# Mutating a minibinder against an Rrf2 family regulator

The target is an Rrf2 family transcriptional regulator from Bacteroidota.

Target sequence: MRFNTKVRYGLRVMIDIAINQGKGQGVFQKDISFRQDISLKYLDSIINSLKVAGLIKKAGPRKGYILSRSVNEISLMDIEKAFNTPVEIQECLSNPDICKMHGICKARKVWSSLNDRIMRFLNDVKLSDILEENLPE

Starting binder sequence: SRRERREEEIFAAKDRAERDFIRAVRRAGGDPDRIRAAMDDFMRAFQRASGRDPDDAFDFLMAFIYDGEDVQRALSPSELAQLKAIGEEMS

Computed backbone of the complex, before any changes:
């Protein structure tokens, strides 16, 4: 299993904004590009996706970006959804008709349990948890 | 896919706008009015290609001026300093 590359960069961008937004003018794209070593065109695509998802906004005319919500209200799932990247362990979990034994397959129950834990983790981890290095179990 | 093709078209349009901008700045010969016109042209091209609003276009332009490899390579230090100064006045 692997997150989309955009989700990984999106998380880094959200963290950068969360740390630096309190300096009065918001966080400018040029400063994120420099600190995170992300190319300008790729960063611009990431920022647009986060803005469309409602996770960031401009602090005002000609100002930088700030978070749209408190760091304790933004989940890792919210960031994942900004890039339309479904998280799926096993195809038969989301498409039962593919697996001929889906009704009696003991292995499917293992993958279902793992998938539920992953989805819970993504929803339970808030940006504040990441900033404080206090991840849930 | 349609999404990947759309993203490639936007990247290509940004590349064209960047090249056109560099060319216009070099031809401006330090004329601040021509430089402002080049910045406005860039922002309009960026907006047409991406559908982004004017504040996003300006933010990208400033990022390009400060950190764009092509612009840093193609323009003199004095040209770059003038771009930064005019961009800050437009803020």
């Amino acid at each position: 299993m692997r997150f989309n590359t955009k989700v990984r960069y999106g998380l880094r961008v959200m963290i950068d904004i969360a740390i630096n937004q309190g300096k009065g003018q918001g966080v400018f794209q040029k400063d994120i590009s420099f600190r995170q070593d992300i190319s300008l065109k790729y960063l611009d695509s990431i920022i647009n996706s986060l803005k469309v998802a409602g996770l960031i906004k401009k602090a005002g005319p000609r100002k930088g970006y700030i978070l749209s919500r408190s760091v304790n209200e933004i989940s890792l799932m919210d960031i994942e959804k900004a890039f339309n990247t479904p998280v799926e362990i096993q195809e038969c979990l989301s498409n039962p008709d593919i697996c001929k034994m889906h009704g009696i397959c003991k292995a499917r129950k293992v993958w279902s349990s793992l998938n539920d834990r992953i989805m819970r983790f993504l929803n339970d981890v808030k940006l504040s948890d990441i900033l404080e290095e206090n991840l849930p179990e | 896919s349609r999404r990947e093709r759309r993203e490639e078209e936007i990247f290509a349009a940004k590349d064209r706008a960047e090249r056109d901008f560099i060319r216009a700045v070099r031809r401006a010969g330090g004329d601040p009015d021509r430089i402002r016109a080049a910045m406005d042209d860039f922002m309009r091209a960026f907006q047409r290609a991406s559908g982004r609003d004017p504040d996003d276009a300006f933010d990208f332009l400033m990022a390009f001026i400060y950190d764009g490899e092509d612009v840093q390579r193609a323009l003199s230090p004095s040209e770059l300093a003038q771009l930064k100064a005019i961009g800050e006045e437009m803020s």

Nothing here is measured in a lab: the structures are computed, and each effect is judged from the predicted interface.

## Round 1: Phe60Tyr

Q: Phe60, in the binder's third helix, rests against target Leu40, Lys41 and Asp44. What does Phe60Tyr do?

A: The predicted effect is positive. Tyrosine keeps the same three partners, so the contacts do not explain the gain, though its hydroxyl may suit this partly charged surface. This variant becomes the template, the design on which further mutations are made.

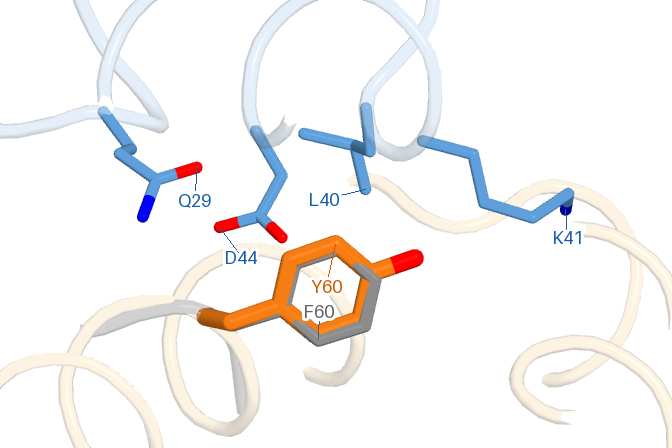
Phe60Tyr near target Gln29, Leu40, Lys41 and Asp44, with the old side chain gray, the new one orange and target residues blue. Each close-up shows one of several predicted models, with close polar atoms joined by dashes; only those that persist from model to model count as bonds in the text.

## Round 2: Arg52Ser

Q: Binder loop residue Arg52 forms a salt bridge with target Asp44, lies against Asn48 and hydrogen-bonds to Tyr65. How does Arg52Ser fare?

A: It has a strongly negative predicted effect, and the template stands. Serine only grazes target Asp44, probably being too short to span the three partners. Binder Asp55, Asp59 and Tyr66 each lose a contact too.

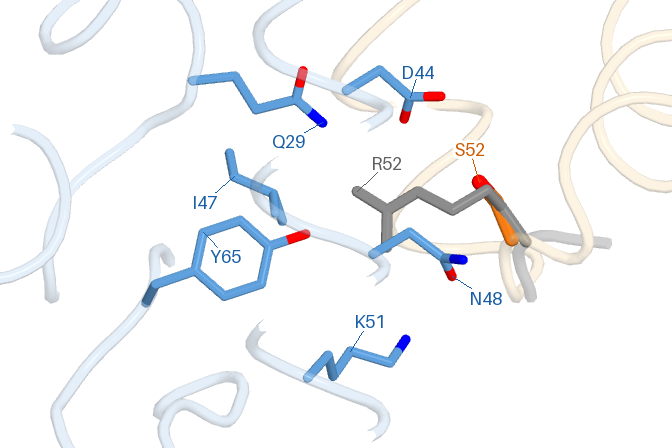
Arg52Ser beside target Asp44, Asn48 and Tyr65.

## Round 3: Glu18Ala

Q: Glu18, in the binder's first helix, makes a salt bridge with target Lys41. What follows from Glu18Ala?

A: The prediction is essentially neutral, so the template keeps Glu18. Alanine has no lasting target contact, and a few contacts shift elsewhere. The bridge seems dispensable, perhaps because binder Asp15 also pairs with that lysine.

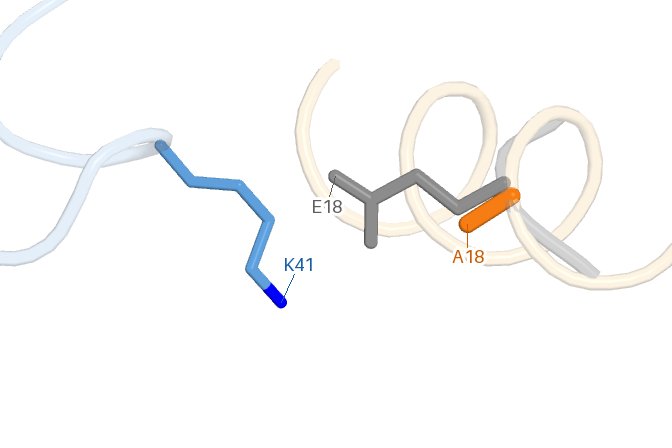
Glu18Ala beside target Lys41.

## Round 4: Asp55Gln

Q: Binder Asp55, in helix 3, meets a target loop, touching Pro61 and engaging both the backbone and the charge of Arg62. What happens with Asp55Gln?

A: The effect is predicted to be strongly negative, and Asp55 stays. Glutamine merely brushes target Arg62, which also loses its contact with binder Phe58. A short, charged side chain probably holds this loop better than a longer, neutral one.

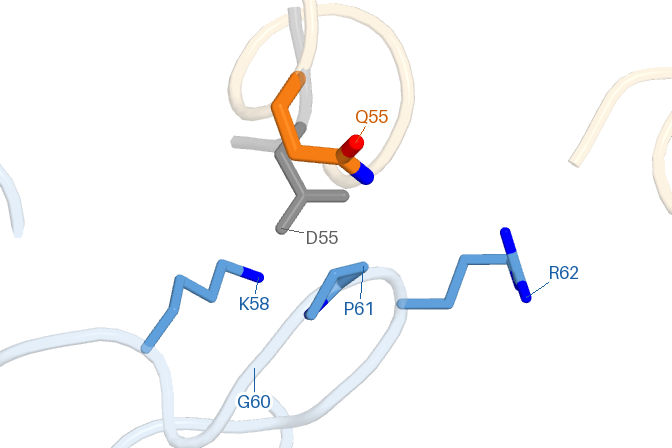
Asp55Gln near target Lys58, Pro61 and Arg62.

## Round 5: Phe58Glu

Q: In the same binder helix, Phe58 lies against target Arg62. How does Phe58Glu compare with the template?

A: Its predicted effect is negative, so it is dropped. Glutamate bridges to target Arg62, but binder Asp55 loses its own bridge there and its contact with target Pro61, pairing with target Lys58 instead. The two acids may compete for one arginine.

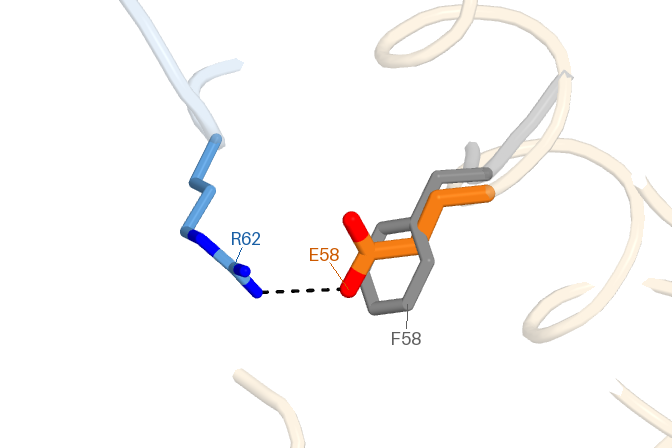
Phe58Glu beside target Arg62.

## Round 6: Phe46Lys and Tyr60Asp

Q: Binder Phe46, in helix 2, touches target Asp44, while binder Tyr60 covers target Leu40, Lys41 and Asp44. What do Phe46Lys and Tyr60Asp do together?

A: The pair has a strongly negative predicted effect and is discarded. The binder cannot be placed reliably, leaving its new contacts unknown. Removing two rings may strip packing from the target helix, but this round cannot separate the mutations.

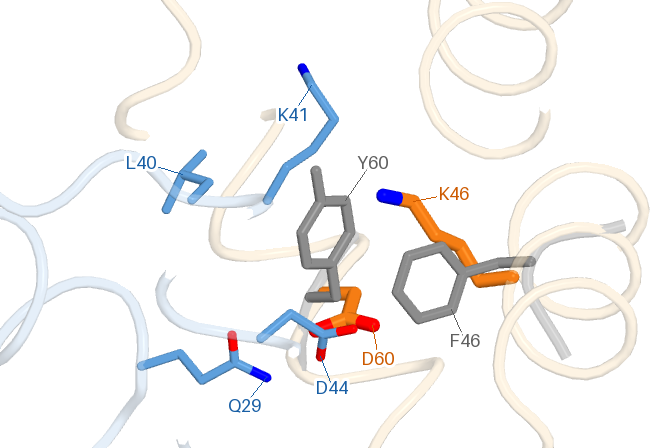
Tyr60Asp and Phe46Lys, laid onto the template's pose, near target Leu40, Lys41 and Asp44.

## Round 7: Arg52Met

Q: Arg52Met puts a long, uncharged side chain where the binder's arginine reaches target Asp44, Asn48 and Tyr65. What is the result?

A: The predicted effect is strongly negative, and Arg52 remains. No dependable binding arrangement emerges. Since both serine and methionine fall short, the site probably needs arginine's charge and hydrogen-bond donors as well as its reach.

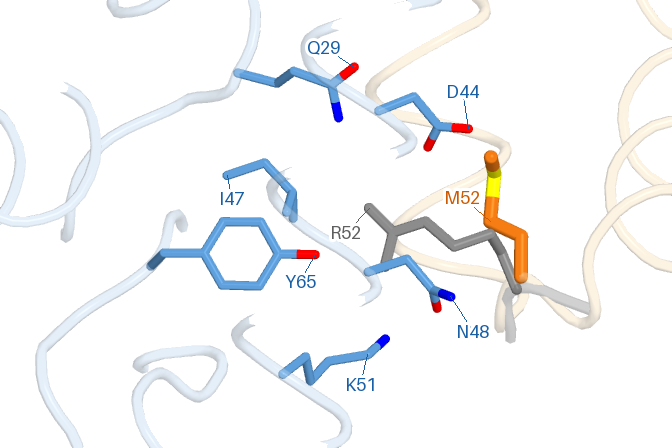
Arg52Met beside target Asp44, Asn48 and Tyr65.

## Round 8: Asp59Gly and Asp67Tyr

Q: In helix 3, binder Asp59 touches target Gln29, hydrogen-bonds to its backbone and pairs with target Lys58. Binder Asp67 only skims target Lys30 and Leu40. What comes of Asp59Gly with Asp67Tyr?

A: Together they have a positive predicted effect, and both enter the template. Tyr67 settles against target Lys30 and Phe34, while Gly59 hardly meets target Gln29. Binder Asp55 gains packing and a backbone hydrogen bond with target Lys58 but loses its bridge to Arg62. The gain could come from the ring covering nonpolar surface, the room glycine leaves, or both.

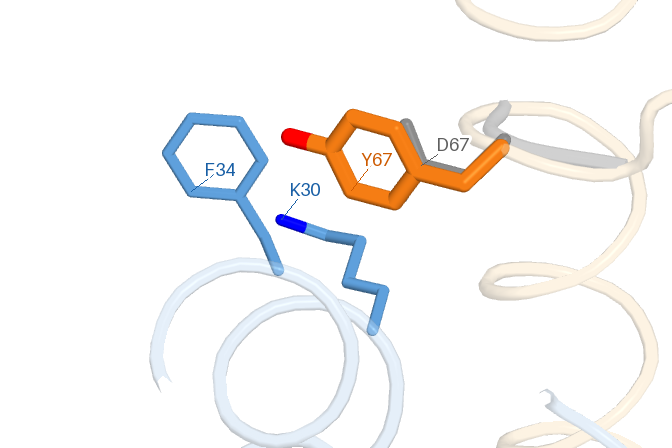
Asp67Tyr beside target Lys30 and Phe34.

## Round 9: Phe46Lys

Q: The binder's Phe46 ring sits against target Asp44. What does Phe46Lys do alone?

A: Strongly negative is the predicted verdict, and Phe46 stays. Although lysine could in principle pair with aspartate, the binder's placement becomes uncertain. The ring may support the binder's own helices, or another positive charge may be unwelcome near binder Lys14 and Arg52.

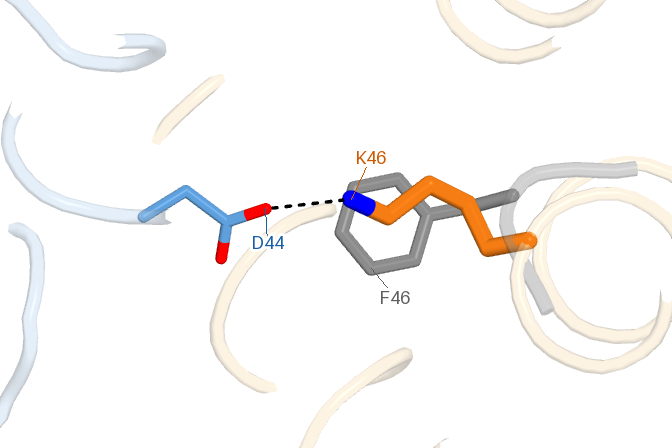
Phe46Lys beside target Asp44.

## Round 10: Phe58Val and Gly59Ala

Q: Binder Phe58 leans on target Arg62, and binder Gly59 lightly touches target Gln29. How do Phe58Val and Gly59Ala fare?

A: Their predicted effect is strongly negative, so neither is kept. The modelled complex is too uncertain to give contacts. Valine lacks a flat face for arginine and is less suited to helices, while alanine's methyl might crowd the interface; either could contribute.

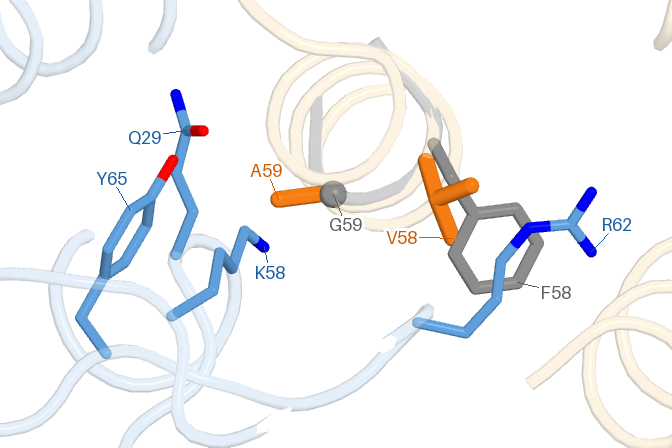
Gly59Ala and Phe58Val, laid onto the template's pose, near target Gln29, Lys58, Arg62 and Tyr65.

## Round 11: Asp15Trp and Met90Asp

Q: Binder Asp15, in helix 1, bridges to target Lys41. Binder Met90, in helix 5, makes a backbone hydrogen bond to target Arg62. What do Asp15Trp and Met90Asp bring?

A: A negative effect is predicted, leaving the template unchanged. Each new residue makes only glancing contact with the old partner. Losing the salt bridge, the hydrogen bond or both is a plausible cause.

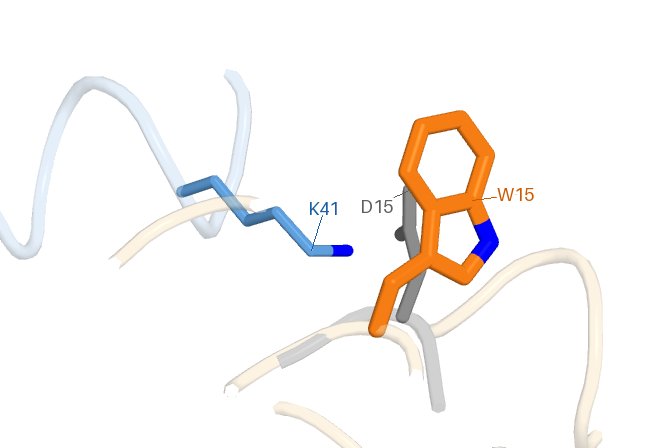
Asp15Trp beside target Lys41.

## Round 12: Phe11Arg, Phe46Leu and Asp56Glu

Q: Binder Phe11 and Phe46 rest on target Lys41 and Asp44, respectively. Binder Asp56, in helix 3, pairs with target Lys51 and hydrogen-bonds to Tyr65. What happens with Phe11Arg, Phe46Leu and Asp56Glu?

A: The predicted effect is strongly negative, and all three are dropped. The binder finds no convincing position. Arginine may repel target Lys41, leucine may fill the ring's space poorly and glutamate may overshoot its partners, but their shares are unknown.

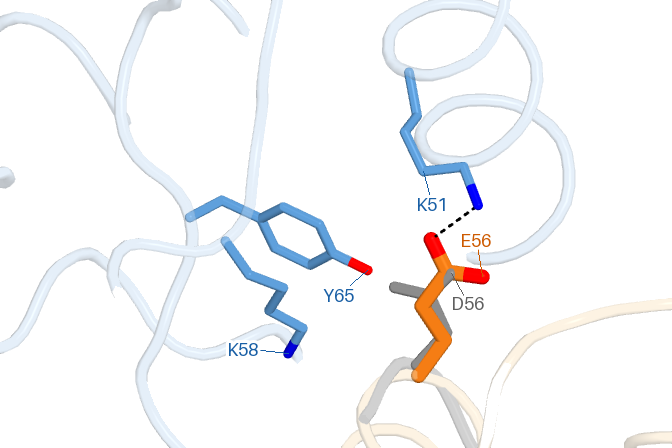
Asp56Glu near target Lys51, Lys58 and Tyr65.

## Round 13: Phe11Trp, Phe64Val and Ser91Gln

Q: Binder Phe11, in helix 1, contacts target Lys41, and binder Phe64, in helix 3, contacts target Leu40. The binder's last residue, Ser91, grazes target Arg62. How do Phe11Trp, Phe64Val and Ser91Gln fare?

A: The set has a positive predicted effect and joins the template. Trp11 stays on target Lys41, Val64 scarcely reaches target Leu40, and Gln91 lies against target Phe28. Binder Tyr60 gains a backbone hydrogen bond to target Gln29, and binder Ala63 shifts from Gln29 to target Leu40.

Meanwhile, binder Glu18 loses its salt bridge and Arg52 its bond to target Tyr65. The smaller valine may let helix 3 seat differently, though no single mutation can take the credit.

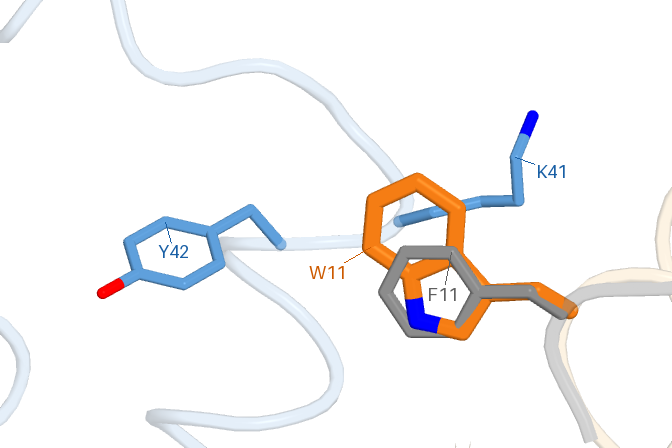
Phe11Trp beside target Lys41 and Tyr42.

## Round 14: Arg52Tyr and Ala63Gln

Q: Binder Arg52 now bridges to target Asp44 and hydrogen-bonds to Asn48, while binder Ala63 nestles against target Lys30 and Leu40. What follows from Arg52Tyr with Ala63Gln?

A: The effect is predicted to be strongly negative, and the template holds. No trustworthy complex results. Tyrosine cannot replace the salt bridge, and glutamine may be too large for alanine's space. Given the earlier Arg52 variants, losing arginine alone could be enough.

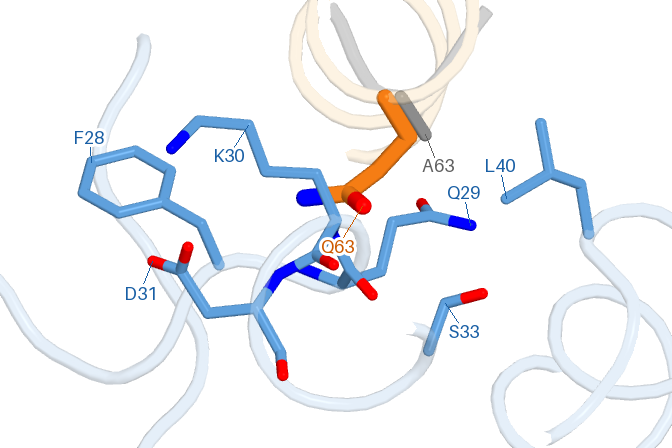
Ala63Gln, laid onto the template's pose, near target Gln29, Lys30 and Leu40.

## Round 15: Lys14Asp and Ala63Glu

Q: Binder Lys14, in helix 1, touches target Lys41 and pairs with Asp44. Binder Ala63 faces target Lys30 and Leu40. What do Lys14Asp and Ala63Glu do?

A: Their predicted effect is strongly negative, so both are set aside. The binder's position is unresolved. Aspartate would probably repel target Asp44, and glutamate may force bulk and charge against target Leu40, but neither is tested alone.

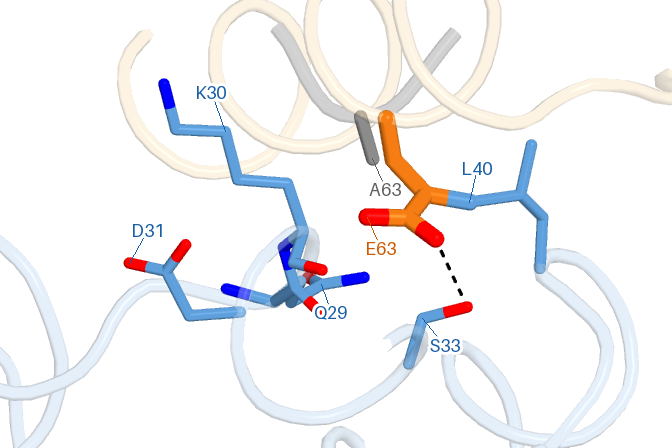
Ala63Glu near target Lys30, Asp31 and Leu40.

## Round 16: Tyr67Phe

Q: Binder Tyr67 lies on target Lys30 and Phe34. What happens when Tyr67Phe removes its hydroxyl?

A: The predicted effect is about neutral, and the template retains tyrosine. Phenylalanine keeps both partners, which suggests that the ring makes this contact and the hydroxyl adds little.

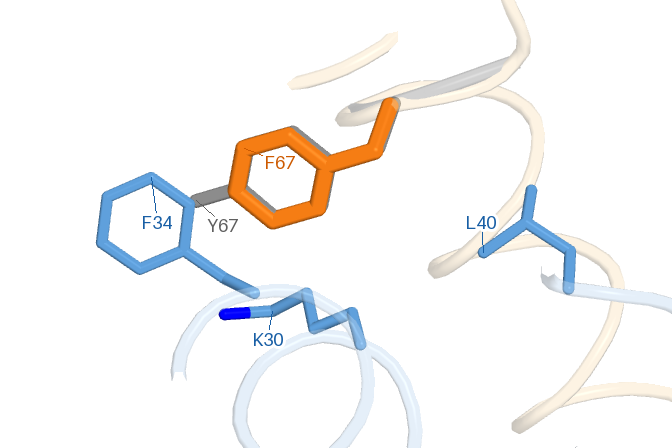
Tyr67Phe near target Lys30, Phe34 and Leu40.

## Round 17: Trp11Asp, Arg52Leu and Val64Ala

Q: On the binder, Trp11 covers target Lys41, Arg52 holds target Asp44 and Asn48, and Val64 skims target Leu40. How do Trp11Asp, Arg52Leu and Val64Ala compare with the template?

A: A strongly negative effect is predicted, and none is kept. Asp11 has no stable target contact, Leu52 retains only packing against target Asn48, and Ala64 still just skims target Leu40. Binder Lys14 and Phe46 also lose packing. The missing arginine is a likely contributor, although the other mutations may add to the damage.

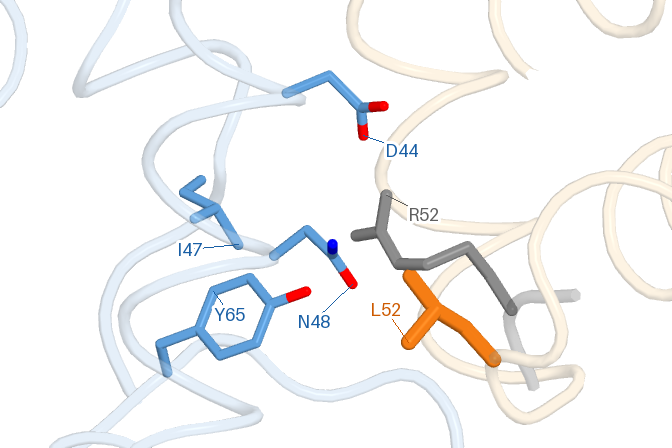
Arg52Leu near target Asp44, Ile47, Asn48 and Tyr65.

## The final design

The best design is the template from round 13, carrying Phe11Trp, Asp59Gly, Phe60Tyr, Phe64Val, Asp67Tyr and Ser91Gln. Relative to the start, their combined predicted effect is strongly positive, and the interface is modelled with confidence.

Final binder sequence: SRRERREEEIWAAKDRAERDFIRAVRRAGGDPDRIRAAMDDFMRAFQRASGRDPDDAFGYLMAVIYYGEDVQRALSPSELAQLKAIGEEMQ

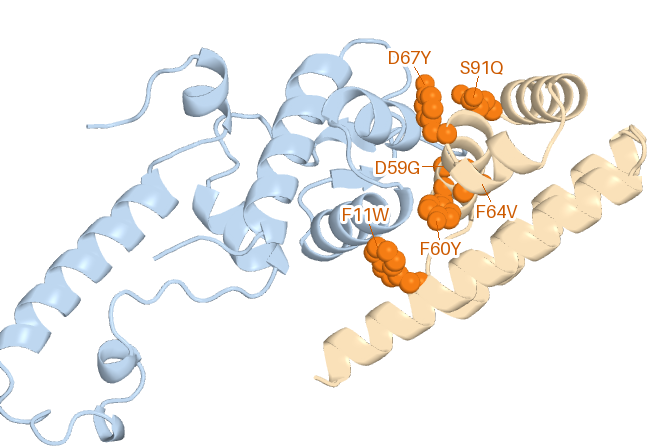
The final complex, with the target pale blue, the binder pale orange and side chains that differ from the start as orange spheres.

## What this target wants from a binder

The predictions favor precisely placed charges supported by aromatic rings. Single mutations give the clearest case for binder Arg52 and Phe46 at target Asp44, and for binder Asp55 and Phe58 at the target loop around Arg62. Tyrosine is preferred to phenylalanine at binder position 60, while either ring serves at 67, against target Lys30 and Phe34.

With less certainty, because they come from combined mutations, the predictions favor an aromatic residue at binder position 11 and Asp15 facing target Lys41. The same holds for binder Lys14 facing target Asp44, binder Asp56 facing target Lys51 and Tyr65, and small residues at binder positions 59 and 63. Binder Glu18 appears optional.

The changes to avoid, on these predictions, are replacing Arg52 or Asp55 with a neutral residue and trading an interface ring for a charge simply because the opposite charge lies nearby on the target.